User: The target is the sublancin immunity protein SunI-like PH domain-containing protein from Paenibacillus.

Target sequence: MLGITVARKGDQLVIRWQLTKVEIPLEQIVSVIEDATYAGEIKDAIRIGLPQGTTDRIVIRTKDAAYLLFTTNAQSILTNINQYRDEYFKASS

Starting nanobody, numbered sequentially along the chain: QLQLVESGGGLVQAGGSMRLSCAASRNIAYLPMGWHRQAPGKQRELVAKILADRILYADSVKGRFTISRDNTKNTVYLQMNSLKVEDTAVYYCAALISSEKRRYWGQGTQVTVSS

Predicted complex (target, then binder):
């Protein structure tokens, strides 16, 4: 699998790219936004994927860190992440 | 430990407005926060909850109540408009600390809506 994939594992967002796996607690996600440019203000972000050959950038900000995803499937990834966040939020009560 | 203190309750005429406050003893910016209420003889029920940019309301209060948060004051608010007699209850602030799998509660504040 060459592109970035996302999934939900319990209360975690799981991001996979090649041999890389990142798990982020859904409750710690502050924002998930598409950034169509290579934004300089996100200098300390944890980078996932390769900028070469990809058209889309997603920034995931959490309590502890920012993640910059390089992808060609931003719409799908955003939709899935926000669906996981909504499902977690509705069930947590 | 987390302490939550509600304030702002009281007596209000039906159709009126009231704002509740919940002051926290520490940073609540990244905690799931919510308001619950318990009417006499009924079980405690969710009114509204907030986590980051996600907000959810009970159907009975949608369009009338607004939950908000001021992280600089570690305070959560519940703005209640178009109040009805059936909104009469003790209102509780709650916070979820997932690492402890525990919800913390305030002492509650009484809201009484007279017709």

Expert: The structures and binding changes discussed here are computational predictions, not experimental observations.

User: The first step makes Ile50→Val and Asp53→Tyr in the binder's CDR2. Does predicted binding go up, go down or stay flat?

Expert: Down, sharply. Binder Ile50 only grazes target Phe89, whereas Asp53 forms a salt bridge with target Arg85 that neutral tyrosine cannot make. That loss is a plausible cause, but the substitutions come together and the variant has no reliable pose. The start remains the running best.

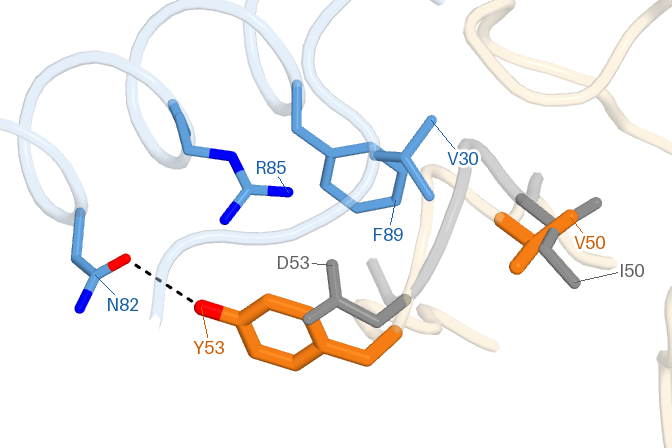
Asp53→Tyr and Ile50→Val near target Arg85 and Phe89, with old side chains gray, new ones orange and target residues blue. Here and below, any dashes link polar atoms that lie close in one sampled model; only those that persist from model to model count as bonds in the text.

User: Would I regret ordering Leu51→Ile, Arg54→Gly and Ser98→Thr?

Expert: Probably; predicted binding gets far worse. Binder Leu51 rests against target Glu27, Tyr88 and Phe89, and binder Ser98 hydrogen-bonds to that glutamate. Binder Arg54 hydrogen-bonds to target Asn82, pairs with Asp86 and lies against Phe89. Glycine strips away that versatile side chain, though with no dependable placement, the blame cannot be divided.

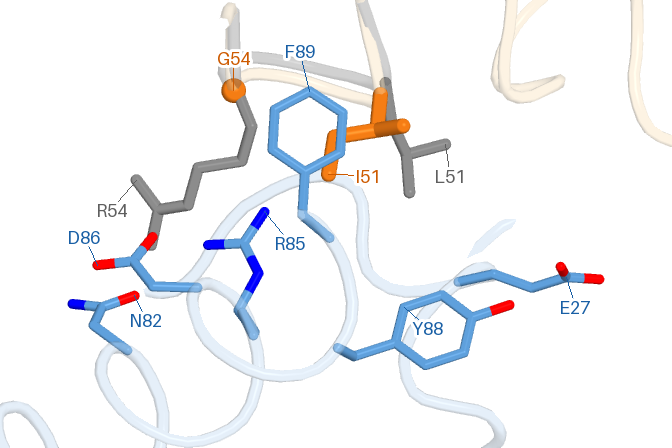
Arg54→Gly and Leu51→Ile, overlaid on the earlier pose, with target Glu27, Asp86, Tyr88 and Phe89.

User: Relative to the running best, would Leu31→His, Ile97→Val and Arg103→Gln be expected to raise or lower binding?

Expert: Raise it, most likely, and all three carry forward. Binder positions 31 and 97 have no persistent target contact before or after, and Gln103 keeps arginine's hydrogen bond to the backbone of target Ser93. Elsewhere, binder Pro32 gains contact with target Ser92, Arg54 with target Arg85, and Ser98 with target Tyr88, while packing against target Val30 is lost. The interface seems to resettle, but no single substitution can be credited.

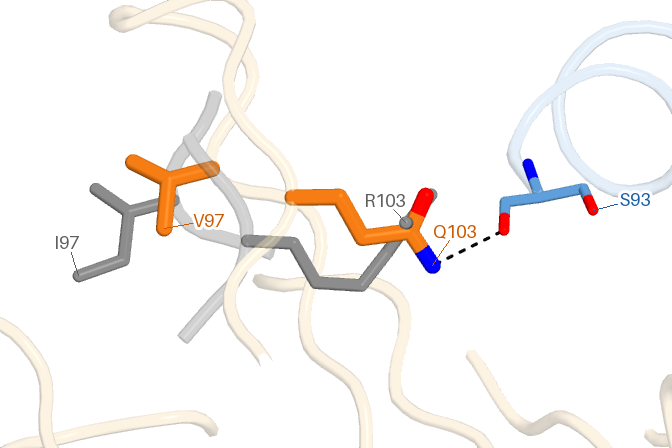
Arg103→Gln and Ile97→Val, shown with target Ser93.

User: Up, down or flat: what is predicted for Arg54→Tyr alone?

Expert: Down, by a lot, with no convincing bound arrangement. Binder Arg54 sits close to the like-charged target Arg85, which might look like a flaw. This isolated substitution suggests that its salt bridge to target Asp86 and hydrogen bond to Asn82 outweigh any repulsion.

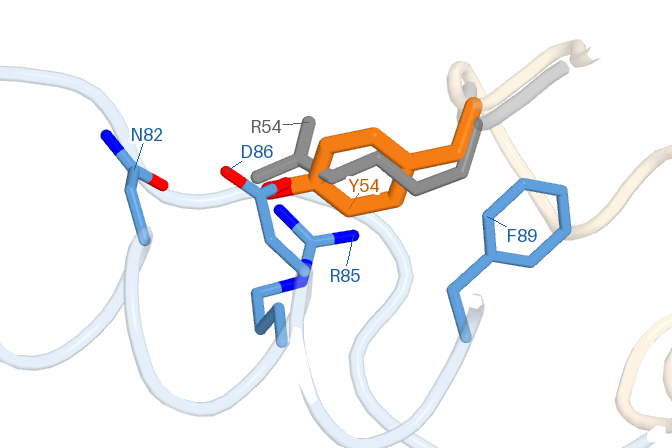
Arg54→Tyr beside target Asn82, Arg85, Asp86 and Phe89.

User: Is Pro32→Ile with Leu96→Phe something I'd regret ordering?

Expert: No, predicted binding improves, and this becomes the running best. In CDR1, Pro32 touches target Ser92, whereas Ile32 lies against target Tyr88 and Phe89, aromatic rings that suit a branched hydrocarbon. In CDR3, Leu96's packing against target Ser92 gives way to glancing contacts from Phe96. Binder His31 gains a hydrogen bond to target Glu27, and the Ser98 side chain switches from target Glu27 and Tyr88 to Asp11. Better hydrophobic packing may explain the gain, though this step does not separate the substitutions.

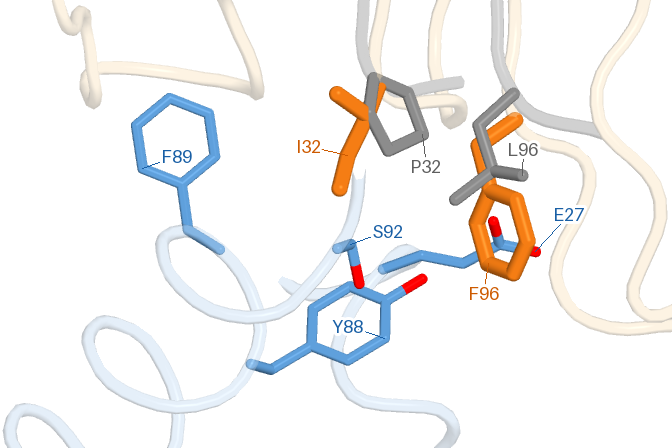
Pro32→Ile and Leu96→Phe with target Glu27, Tyr88, Phe89 and Ser92.

User: Would Tyr30→His, Arg54→Gly and Leu56→Thr be expected to raise or lower binding?

Expert: Lower it greatly, most likely. In the running best, binder Tyr30 leans on target Val30 and Lys63, and binder Leu56 on target Phe89. Both become smaller and more polar, while Arg54's salt bridge is removed again. The variant cannot be placed reliably, so its new contacts are unknown.

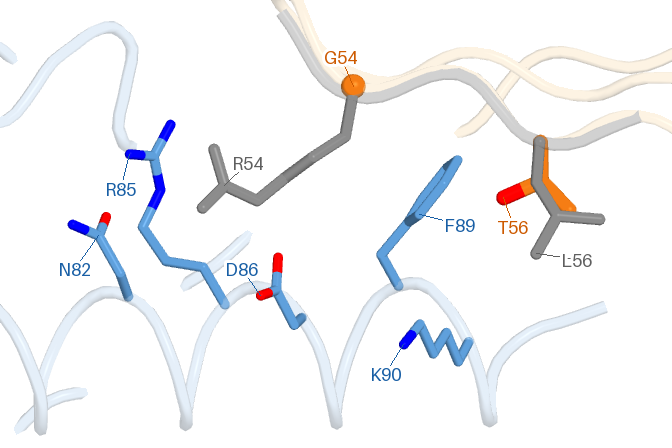
Arg54→Gly and Leu56→Thr, superimposed on the earlier pose, with target Asn82, Asp86 and Phe89.

User: Up, down or flat for predicted binding with Tyr30→Val and Arg54→His?

Expert: Down, steeply, again without a trustworthy pose. Histidine is shorter than arginine and mostly neutral, so it probably makes a poor partner for target Asp86. Shrinking binder Tyr30 may also cost packing.

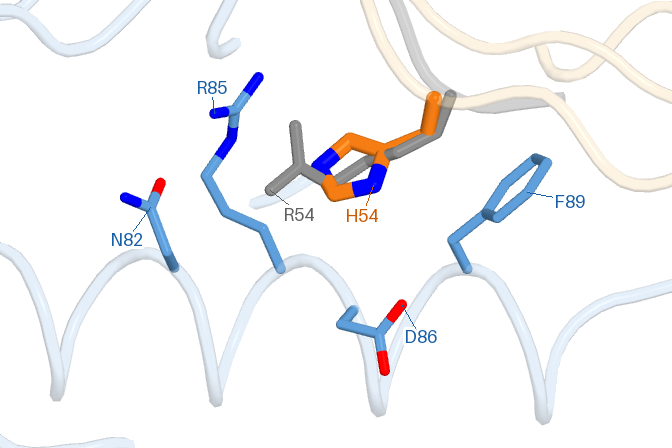
Arg54→His with target Asn82, Arg85, Asp86 and Phe89.

User: Would I regret ordering Arg54→Asn, Ile55→Val and Ser98→His?

Expert: Probably; modelled binding is much weaker. Binder Asn54 still touches target Phe89 but loses the links to Asn82 and Asp86. Binder Val55, like isoleucine, only brushes that ring. Binder His98 keeps a hydrogen bond to target Asp11 but loses the backbone hydrogen bond with target Glu27. New packing elsewhere, against target Val30, Lys90 and Ser92, apparently cannot compensate.

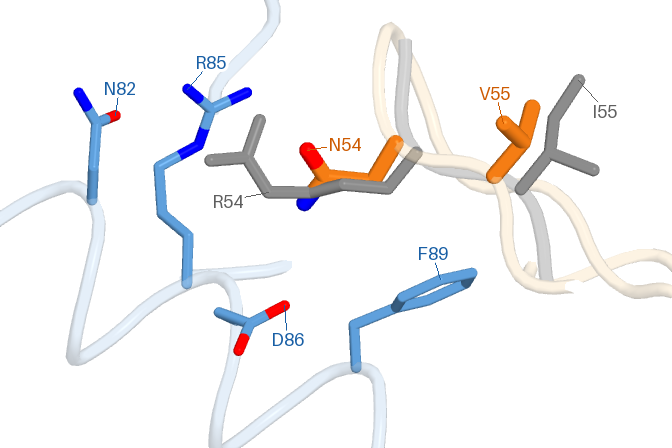
Arg54→Asn and Ile55→Val near target Asn82, Asp86 and Phe89.

User: Should Lys49→Arg with Ile55→Trp raise or lower predicted binding?

Expert: Lower it, most likely. Binder Arg49 keeps lysine's hydrogen bonds to the backbone of target Phe89, Lys90 and Ser92, and also touches Ser93. Binder Trp55 hardly engages the target despite its bulk. These local contacts do not explain the decline, although binder His31 and Leu51 both lose their hold on target Glu27.

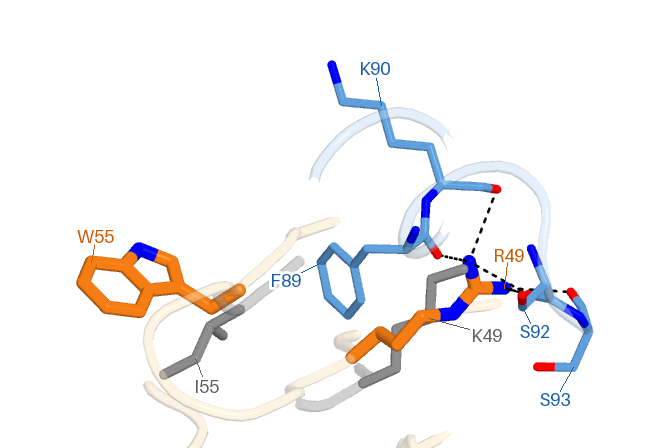
Lys49→Arg and Ile55→Trp with target Phe89, Lys90, Ser92 and Ser93.

User: Up, down or flat: how does Ser98→Gly affect computed binding?

Expert: Up, and it joins the running best. Binder Gly98 gives up serine's hydrogen bond to target Asp11 but keeps the backbone hydrogen bond with target Glu27, and binder Ser99 now makes one too. Glycine's flexibility may let CDR3 fit more closely against that glutamate. The gain comes despite binder His31 and Leu51 losing contact with it, and Gln103 losing its hydrogen bond to target Ser93.

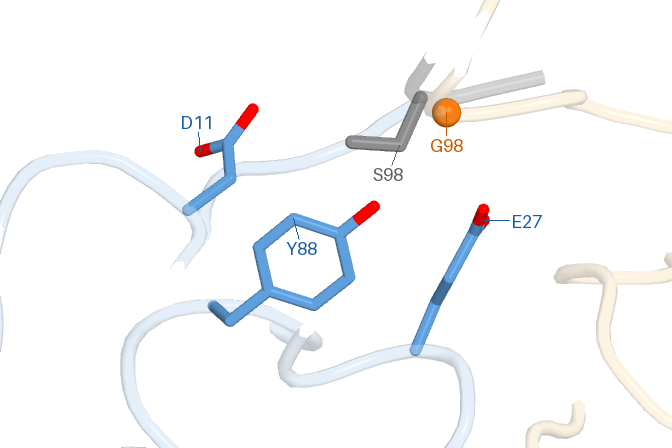
Ser98→Gly beside target Asp11, Glu27 and Tyr88.

User: Is a variant with Arg54→Tyr, Leu56→Ala and Phe96→Tyr one I'd regret ordering?

Expert: Probably; predicted binding gets worse. This time binder Tyr54 finds a place, lying against target Arg85, Asp86 and Phe89 and hydrogen-bonding to the Asn82 backbone, but the salt bridge is gone. Binder Ala56 still reaches target Phe89, with less surface to offer, and Tyr96 only skims target Ser92, where phenylalanine packs. The missing charge is a likely contributor.

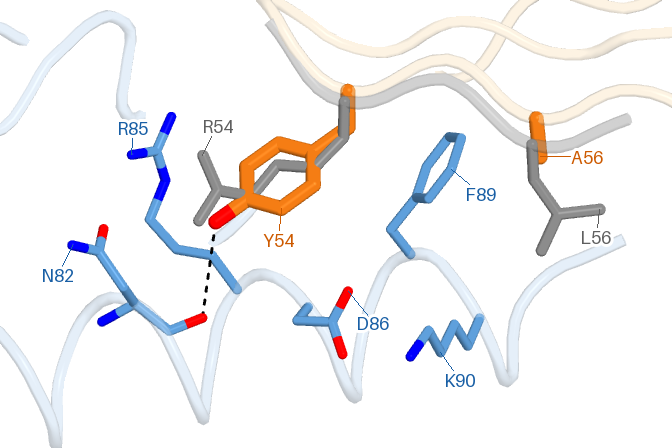
Arg54→Tyr and Leu56→Ala with target Asn82, Arg85, Asp86 and Phe89.

User: Relative to the running best, would Gly98→Gln and Ser99→Thr be expected to raise or lower binding?

Expert: Lower it, most likely. Binder Gln98 recovers the hydrogen bond to target Asp11 and touches Glu27, while binder Thr99 has no lasting contact. Neither keeps its backbone hydrogen bond with target Glu27, suggesting that this fit matters more than reaching Asp11.

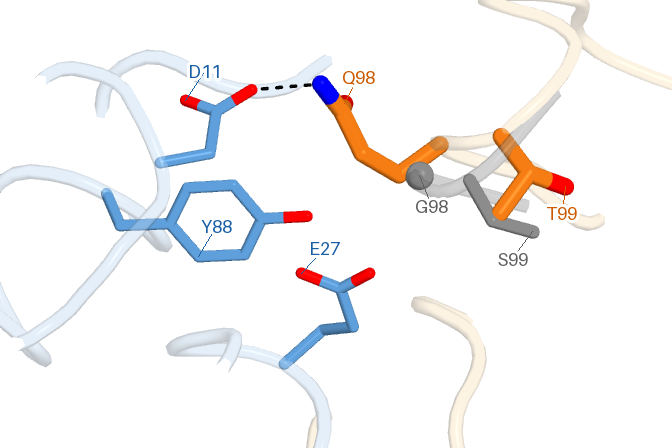
Gly98→Gln and Ser99→Thr near target Asp11, Glu27 and Tyr88.

User: Is the prediction up, down or flat for Leu51→Gln with Leu56→Ser?

Expert: Down, heavily, and no credible pose emerges. Both binder leucines cover target Phe89, and Leu51 also meets target Tyr88. Polar side chains are costly to take out of water and probably suit this aromatic patch poorly.

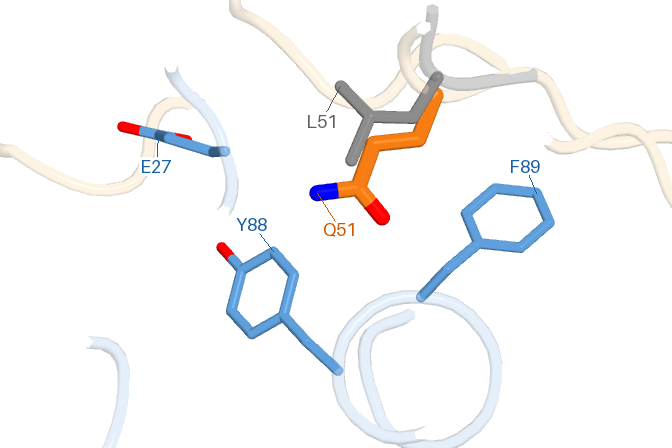
Leu51→Gln, overlaid on the earlier pose, with target Glu27, Tyr88 and Phe89.

User: Would I regret ordering Ile32→Ala?

Expert: Probably; computed binding weakens. Binder Ala32 loses isoleucine's packing against target Phe89 and only grazes Ser92. Binder His31 regains its hydrogen bond to target Glu27, and Lys101 forms a salt bridge with target Asp11, yet these do not make up the difference. This isolated change supports a role for hydrophobic reach at position 32.

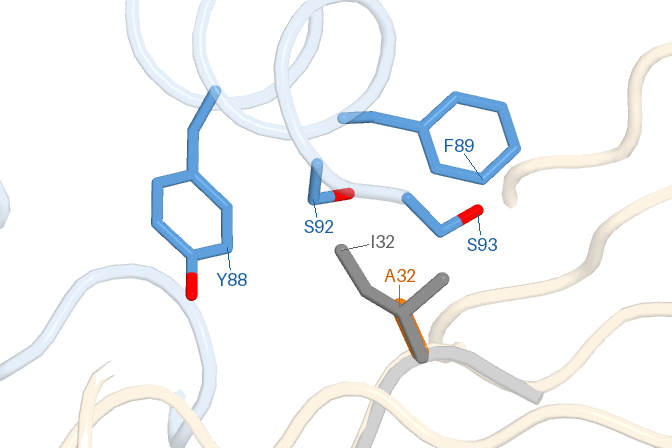
Ile32→Ala with target Tyr88, Phe89, Ser92 and Ser93.

User: Would Tyr30→Asn and Leu51→His be expected to raise or lower binding?

Expert: Lower it, most likely. Binder Asn30 stays against target Lys63 but trades Val30 for Gln28. Binder His51 retains contact with target Tyr88 and Phe89 and adds a hydrogen bond to the Glu27 backbone. The contacts alone do not explain the drop; losing nonpolar surface at either position might.

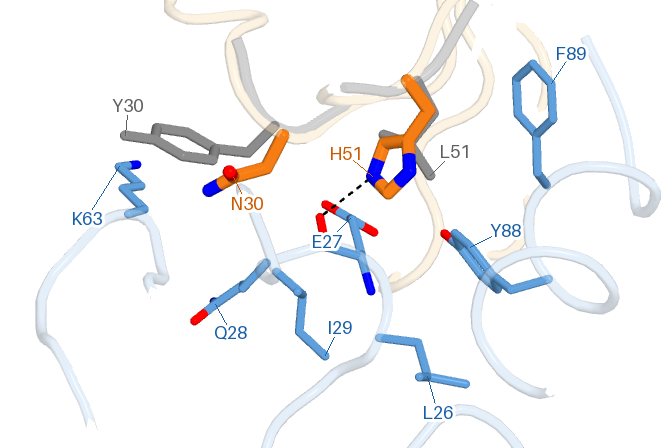
Leu51→His and Tyr30→Asn with target Glu27, Gln28, Lys63, Tyr88 and Phe89.

User: Up, down or flat for predicted binding with Arg54→Asp?

Expert: Down, by a wide margin. Binder Asp54 keeps contact with target Phe89 but loses Asn82, Arg85 and Asp86. A negative charge might seem to suit target Arg85, yet no such salt bridge forms. Aspartate is probably too short, and its charge cannot complement target Asp86.

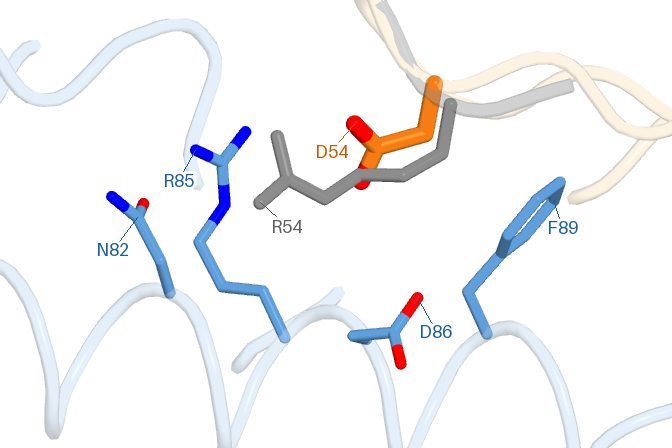
Arg54→Asp beside target Asn82, Arg85, Asp86 and Phe89.

User: Which design is best overall, and what does this target want?

Expert: The best design carries Leu31→His, Pro32→Ile, Leu96→Phe, Ile97→Val, Ser98→Gly and Arg103→Gln. It is predicted to bind far better than the start, with a confidently modelled interface.

Its sequence is: QLQLVESGGGLVQAGGSMRLSCAASRNIAYHIMGWHRQAPGKQRELVAKILADRILYADSVKGRFTISRDNTKNTVYLQMNSLKVEDTAVYYCAAFVGSEKRQYWGQGTQVTVSS

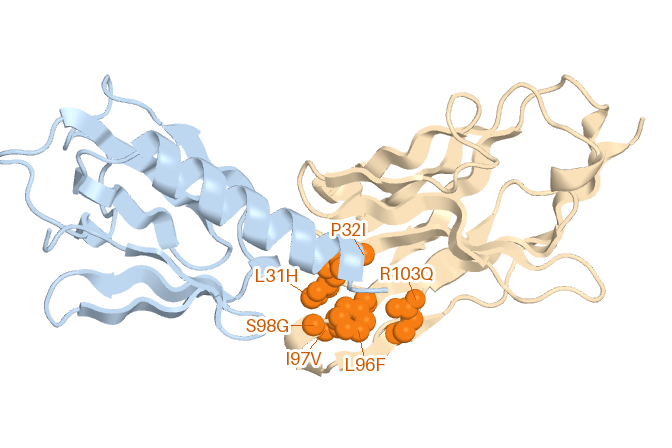
The whole final complex, with the target pale blue, the binder pale orange and side chains that differ from the start as orange spheres.

The predictions favor nonpolar side chains around target Tyr88 and Phe89, supplied by binder Ile32, Leu51 and Leu56. Beside that patch, they favor a long, positive side chain at binder position 54, where arginine reaches target Asn82 and Asp86; every variant replacing it fares worse. In CDR3, they favor glycine at 98, with backbone hydrogen bonds linking it and Ser99 to target Glu27.

They also support keeping binder Asp53 opposite target Arg85, Lys49 against the target's C-terminal backbone, and Tyr30 on target Val30 and Lys63. The evidence for these, as for the leucines, comes only from combined substitutions.

The predictions argue against shrinking the nonpolar residues or making them polar, adding bulk at position 98, and removing Arg54 merely because a like charge sits nearby. Here, extra hydrogen bonds elsewhere do not appear to repay the loss of that packing or salt bridge.